Target, a rhodanese-related sulfurtransferase from the Burkholderia cepacia complex: MTDPLTALQRWYASRCNGVWEHAHGIEIANIDNPGWRVKIDGASDGKPLDLHVERDEMDWISIRATDTAFAGYGGPGNLPELLALAADWIKEA

Starting design, an 87-residue minibinder: GEGEVNPEELSLEELEALAEVFEDVMDKYGLKEKHLEEAKAMLRAEGRSEELVRKAEAIWRRMVRASPKEAFAILSALHNLRDRKRQ

The site lay across the target's strands and adjoining loops. Binder helix 1 met target Arg37, Lys39, Arg64 and Tyr73, the following loop and helix 2 met target Asp32 and Asn33, and helix 4 crossed target Glu54, Trp60, His52, Asp50 and Arg64. All structures and outcomes here were computed rather than measured. Each candidate altered the baseline, the best binder design up to that point.

## Candidate 1: K69H

Lys69, in helix 4, lay against target His52 and Glu54. With histidine, predicted binding was essentially unchanged, and the baseline stood. His69 touched target His52, Val53, Glu54 and Trp60, but losses elsewhere may have offset this broader packing.

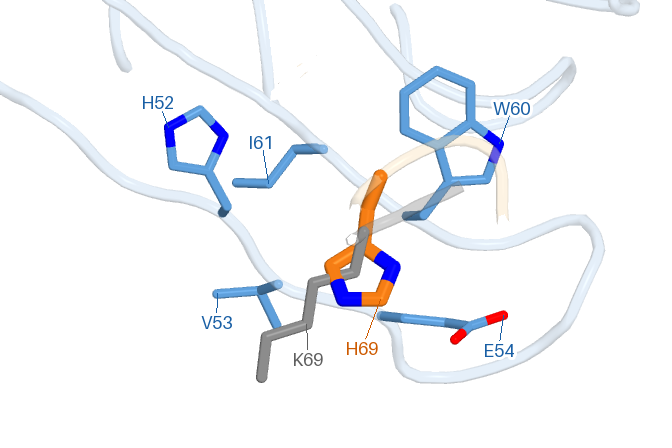
K69H near target His52, Glu54 and Trp60, with the old side chain gray, the new one orange and target residues blue. Only one of the repeated predictions is pictured each time, with dashes for its possible hydrogen bonds; only those that persist from model to model count as bonds in the text.

## Candidate 2: H79D

His79, in helix 4, rested against target Arg64. The aspartate variant was a far poorer predicted binder. It could not be placed reliably on the target, so contacts could not explain why a seemingly complementary charge failed.

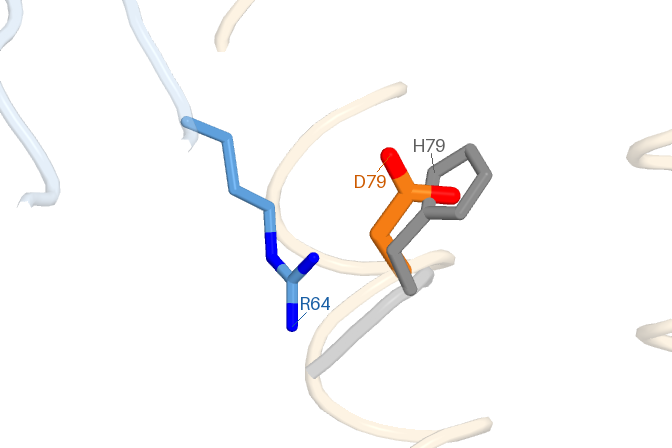
H79D beside target Arg64.

## Candidate 3: H79R

The same histidine, facing target Arg64, became arginine. This change was computed to be highly unfavorable, and the binding arrangement was again uncertain. Repulsion was possible, but the failure of both charges suggested a preference for histidine's compact, largely neutral ring.

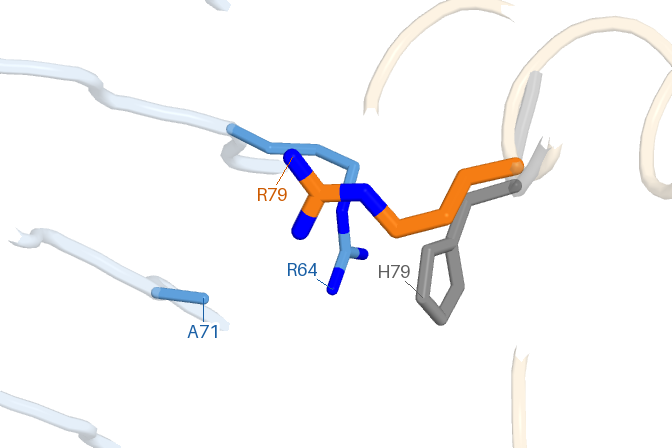
H79R laid onto the earlier design's pose, near target Arg64 and Ala71.

## Candidate 4: P68N

Pro68 began helix 4 and contacted target Trp60. Asparagine gave a better predicted binder, which became the baseline. Asn68 kept that contact and hydrogen-bonded to target Asn33 and, through its backbone, target Glu54. The gain probably reflected hydrogen-bond donors that proline lacks.

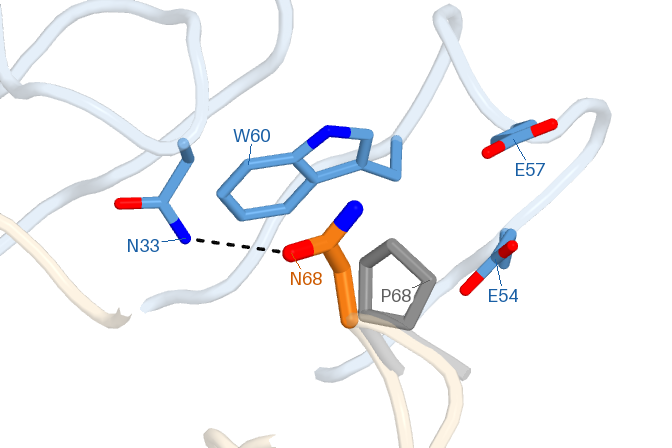
P68N among target Asn33, Glu54, Glu57 and Trp60.

## Candidate 5: L31T

Leu31, in the loop after helix 1, made a backbone hydrogen bond to target Asn33. With threonine the design was more likely to bind, by the model, and the change was kept. The hydroxyl added a bond to that asparagine, while binder Lys32 and His35 gained bonds to target Asp32. A small polar residue apparently seated the loop better.

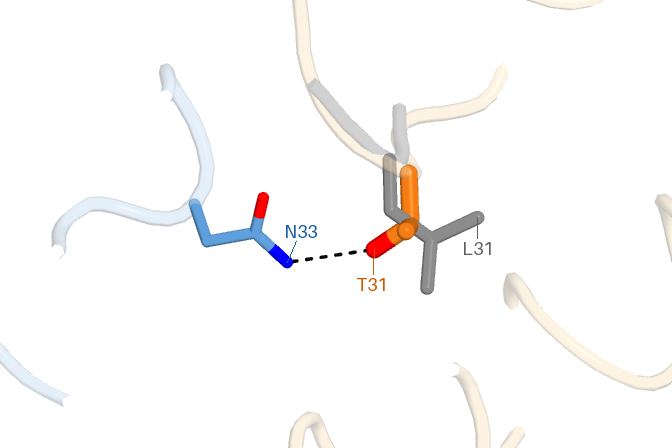
L31T beside target Asn33.

## Candidate 6: K28R

Lys28, in helix 1, had no consistent target partner. The change was computed to be neutral and was not adopted. Arginine kept the charge and likewise made no lasting contact, which probably explained the result.

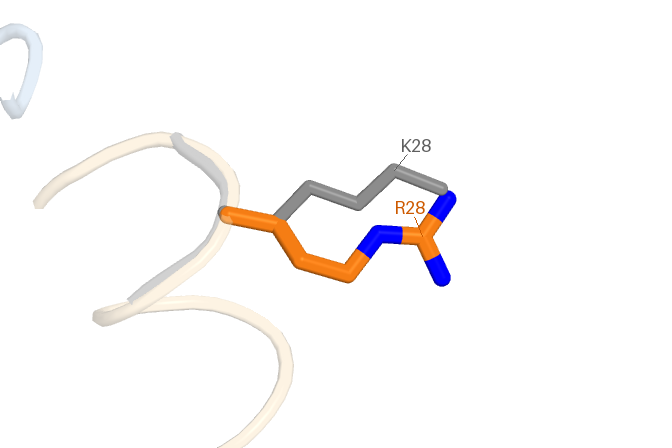
K28R, with no target residue close enough to draw.

## Candidate 7: N68W

Binder Asn68 hydrogen-bonded to target Asn33 and touched target Trp60. Tryptophan left the design much less likely to bind, by the model. No reliable complex emerged; the large ring may not have fitted where proline and asparagine had.

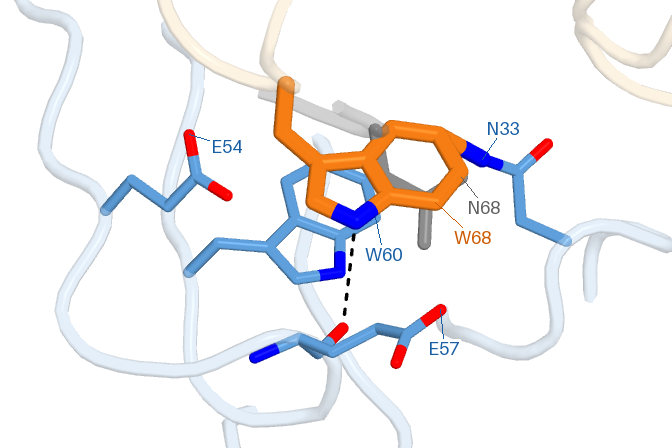
N68W among target Asn33, Glu54, Glu57 and Trp60.

## Candidate 8: G30Q

Gly30, in the binder loop, only grazed target Asp32 and Asn33. Glutamine was computed to be strongly unfavorable. It bonded to both residues, but binder Tyr29, Thr31 and Lys32 each lost a hydrogen bond. Glycine probably allowed a backbone shape that positioned its neighbors.

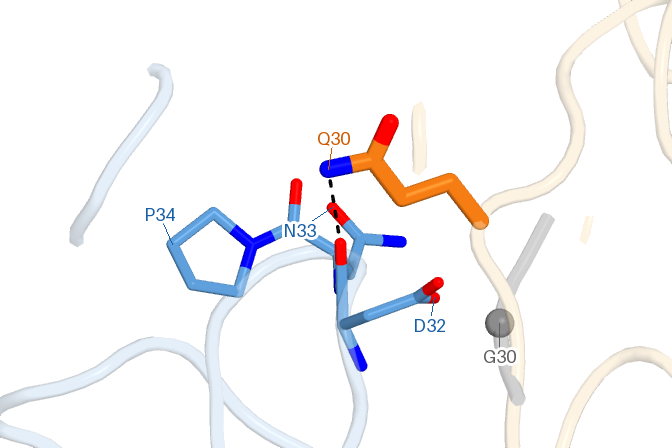
G30Q near target Asp32, Asn33 and Pro34.

## Candidate 9: K32N, H35R and K69H

Binder Lys32 (loop) and His35 (helix 2) bonded to target Asp32, while binder Lys69 lay over target His52, Val53, Glu54 and Trp60. Together the changes gave a far poorer predicted binder. Binder Asn32 and Arg35 scarcely reached target Asp32, which also lost its bonds to binder Tyr29 and Lys34. Since K69H had been neutral earlier, disruption of this network was the likelier cause.

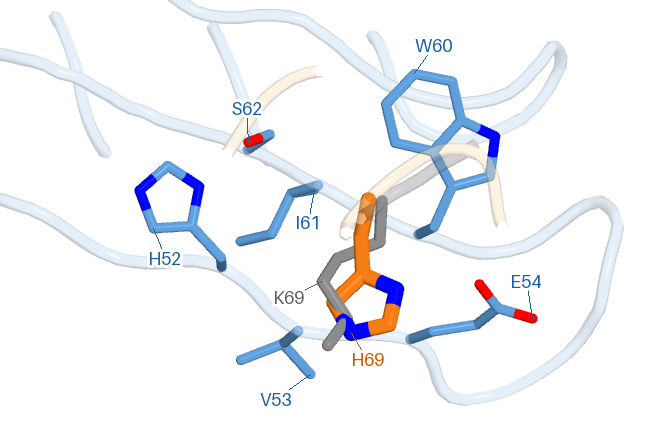
K69H near target His52, Val53, Glu54, Trp60 and Ser62.

## Candidate 10: E23D

Glu23, in helix 1, formed a salt bridge with target Lys39. Shortening it was computed to be highly unfavorable. Asp23 paired with both target Lys39 and Arg64, yet binder Lys32 lost its bonds to target Asp32. The shorter acid may have pulled the binder out of position.

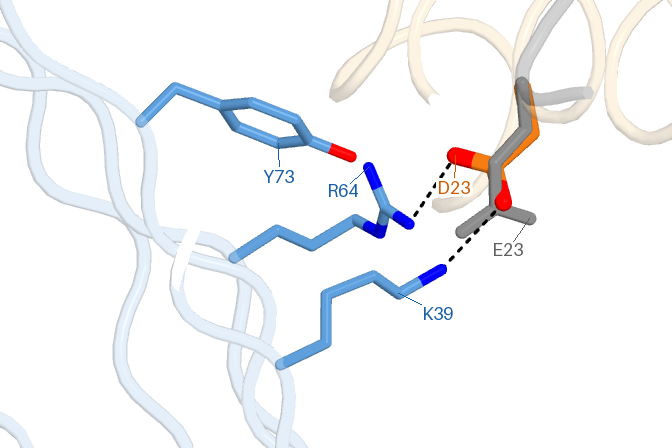
E23D near target Lys39, Arg64 and Tyr73.

## Candidate 11: E23R, A73L and L75D

Binder Glu23 paired with target Lys39; in helix 4, Ala73 touched target His52 and Leu75 brushed target Tyr73. By the model, the combination was far less likely to bind. Leu73 kept alanine's contact and Asp75 paired with target Arg64, but Arg23 lost the salt bridge and approached that same arginine. Repulsion was plausible, although no change was isolated.

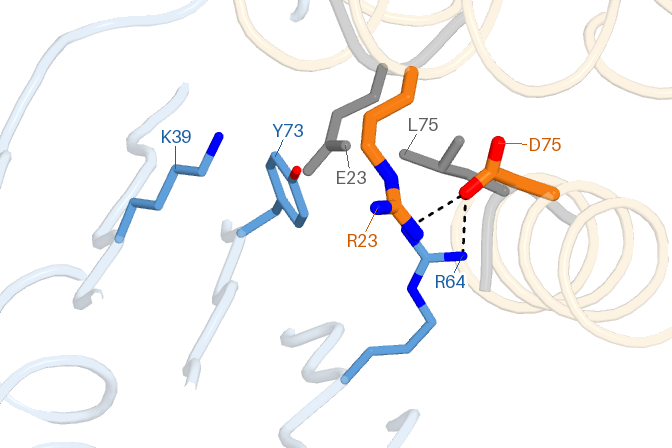
E23R and L75D near target Lys39, Arg64 and Tyr73.

## Candidate 12: D27Q

Asp27, in helix 1, formed a salt bridge with target Lys39 and hydrogen bonds with target Tyr73 and, through its backbone, Arg37. Glutamine produced a much poorer predicted binder. The salt bridge became a hydrogen bond and the tyrosine contacts vanished, suggesting a cost from lost charge, added length or both.

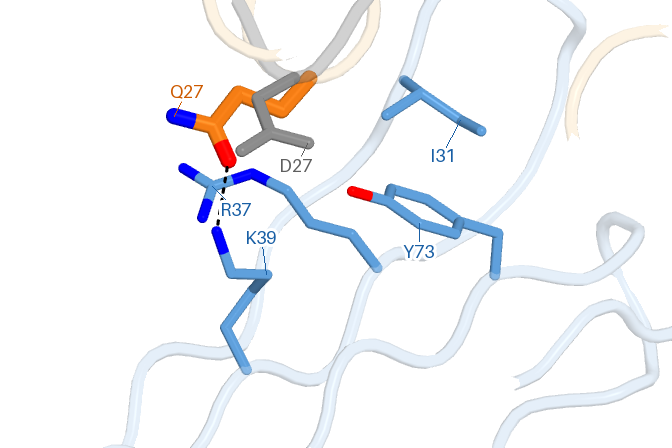
D27Q among target Ile31, Arg37, Lys39 and Tyr73.

## Candidate 13: D27E

Binder Asp27, the partner of target Arg37, Lys39 and Tyr73, was lengthened with its charge intact. The change was computed to be strongly unfavorable. Glu27 kept these partners, but binder Lys32 and His35 lost contacts with target Asp32. Taken with D27Q, this implied that aspartate's short reach kept the nearby loop in register.

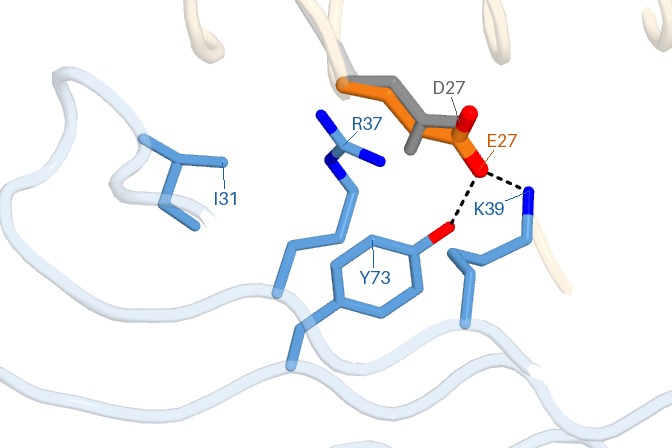
D27E among target Ile31, Arg37, Lys39 and Tyr73.

## Candidate 14: K28R, A66S and K69A

Binder Lys28 and Ala66, the latter in the loop before helix 4, lacked stable contacts; Lys69 covered target His52, Val53, Glu54 and Trp60. The candidate was a better predicted binder, and all three changes entered the baseline. Arg28 and Ser66 remained unengaged. Ala69 released target His52 and made a backbone bond to target Glu54, while binder Asn68 reached the backbone of target Glu57. The smaller residue may have let the helix settle closer, although K69A was not tested alone.

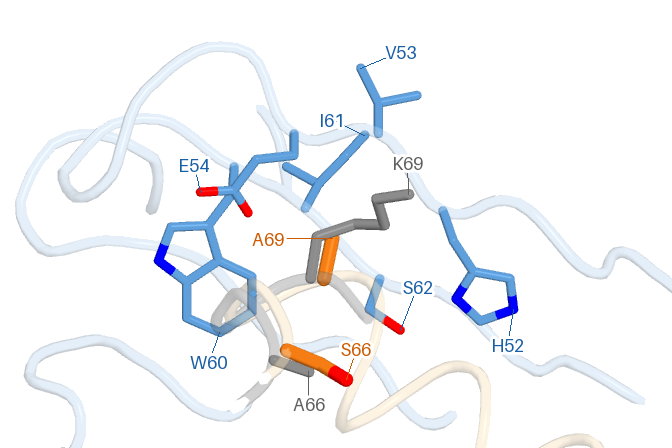
K69A and A66S with target His52, Val53, Glu54 and Trp60.

## Candidate 15: K34E

Lys34, in helix 2, formed a salt bridge with target Asp32. After charge reversal the design was about as likely to bind, by the model, and the baseline was retained. Glu34 sat near the same acid, so the contacts did not explain this tolerance.

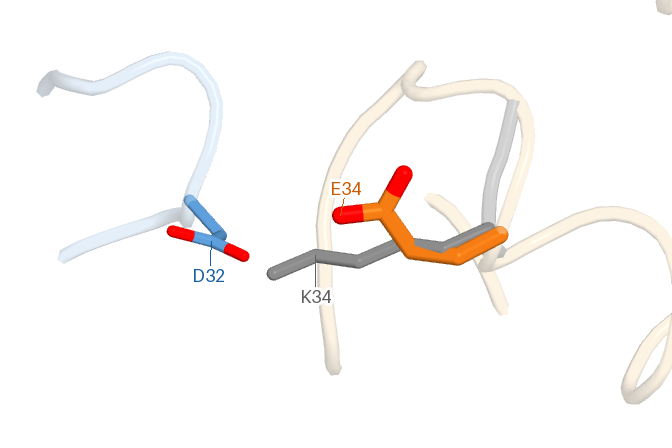
K34E beside target Asp32.

## Candidate 16: G30Q, K32S and N68P

Binder Gly30 skimmed target Asp32 and Asn33, binder Lys32 engaged both, and binder Asn68 bonded to target Asn33, Glu54 and Glu57. The result was a far poorer predicted binder. Gln30 touched target Asp32, Ser32 disengaged, and Pro68 retained only target Trp60. Earlier candidates implicated both G30Q and N68P; the share of K32S remained unknown.

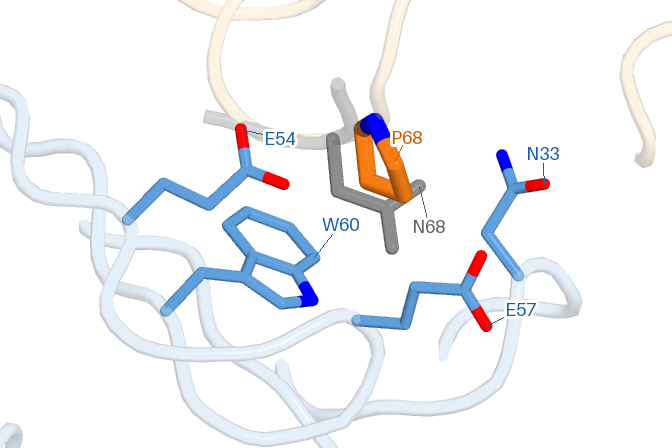
N68P among target Asn33, Glu54, Glu57 and Trp60.

## Candidate 17: E23Q

Binder Glu23, still paired with target Lys39, became its neutral amide. Predicted binding held level, and the change was not carried forward. Gln23 traded the salt bridge for a hydrogen bond to target Tyr73. Compared with E23D, this suggested that length mattered more than negative charge.

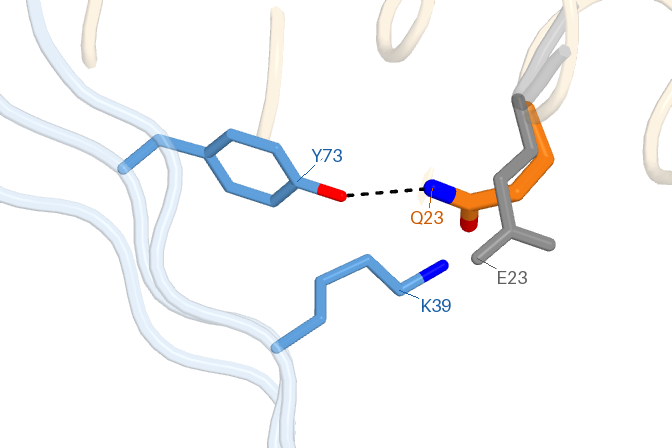
E23Q near target Lys39 and Tyr73.

## Candidate 18: T31Y, N68P and A69M

Binder Thr31 and Asn68 bonded to target Asn33, and binder Ala69 lay against target Val53, Glu54 and Trp60. The set was computed to be unfavorable. Tyr31 still bonded to target Asn33 and Met69 added target His52, but all three positions lost backbone hydrogen bonds. These losses probably outweighed the extra packing, though individual effects were not separated.

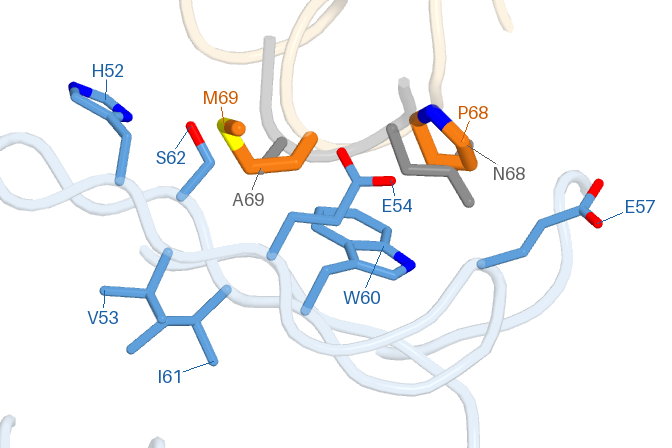
A69M and N68P near target His52, Glu54, Glu57 and Trp60.

## Final design

The best design was candidate 14, carrying K28R, L31T, A66S, P68N and K69A: GEGEVNPEELSLEELEALAEVFEDVMDRYGTKEKHLEEAKAMLRAEGRSEELVRKAEAIWRRMVRSSNAEAFAILSALHNLRDRKRQ

It was a far better predicted binder than the starting design, and its interface was modelled with confidence.

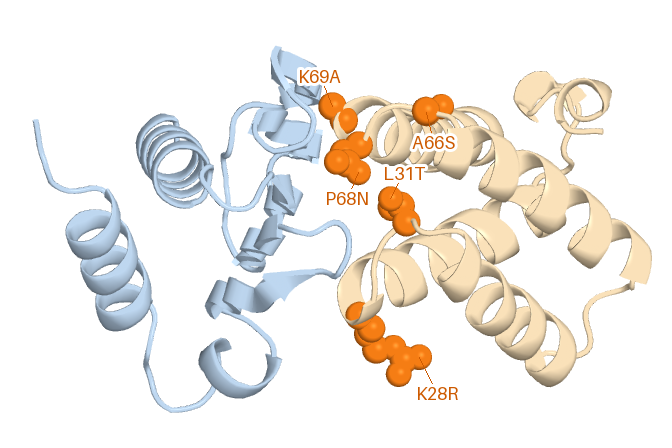
The final complex, with the target pale blue, the binder pale orange and side chains that differ from the start as orange spheres.

## What the predictions favored

On the binder's helix 1, the predictions favored a short acid at 27, facing target Arg37, Lys39 and Tyr73, and glutamate or glutamine at 23. Against target Asp32 and Asn33, they favored binder Gly30 and a small hydroxyl at 31, probably supported by Lys32 and His35; the charge at binder position 34 mattered little.

On helix 4, they favored asparagine at 68, possibly a small residue at 69, and histidine at 79 against target Arg64. Binder Phe72, on target Ile31, Trp60 and Tyr73, and binder Ser76 and Asn80, bonded to target Asp50, also carried the interface but were never varied. The predictions argued against lengthening binder residue 27, shortening 23, or placing glutamine at 30, tryptophan or proline at 68, or aspartate or arginine at 79.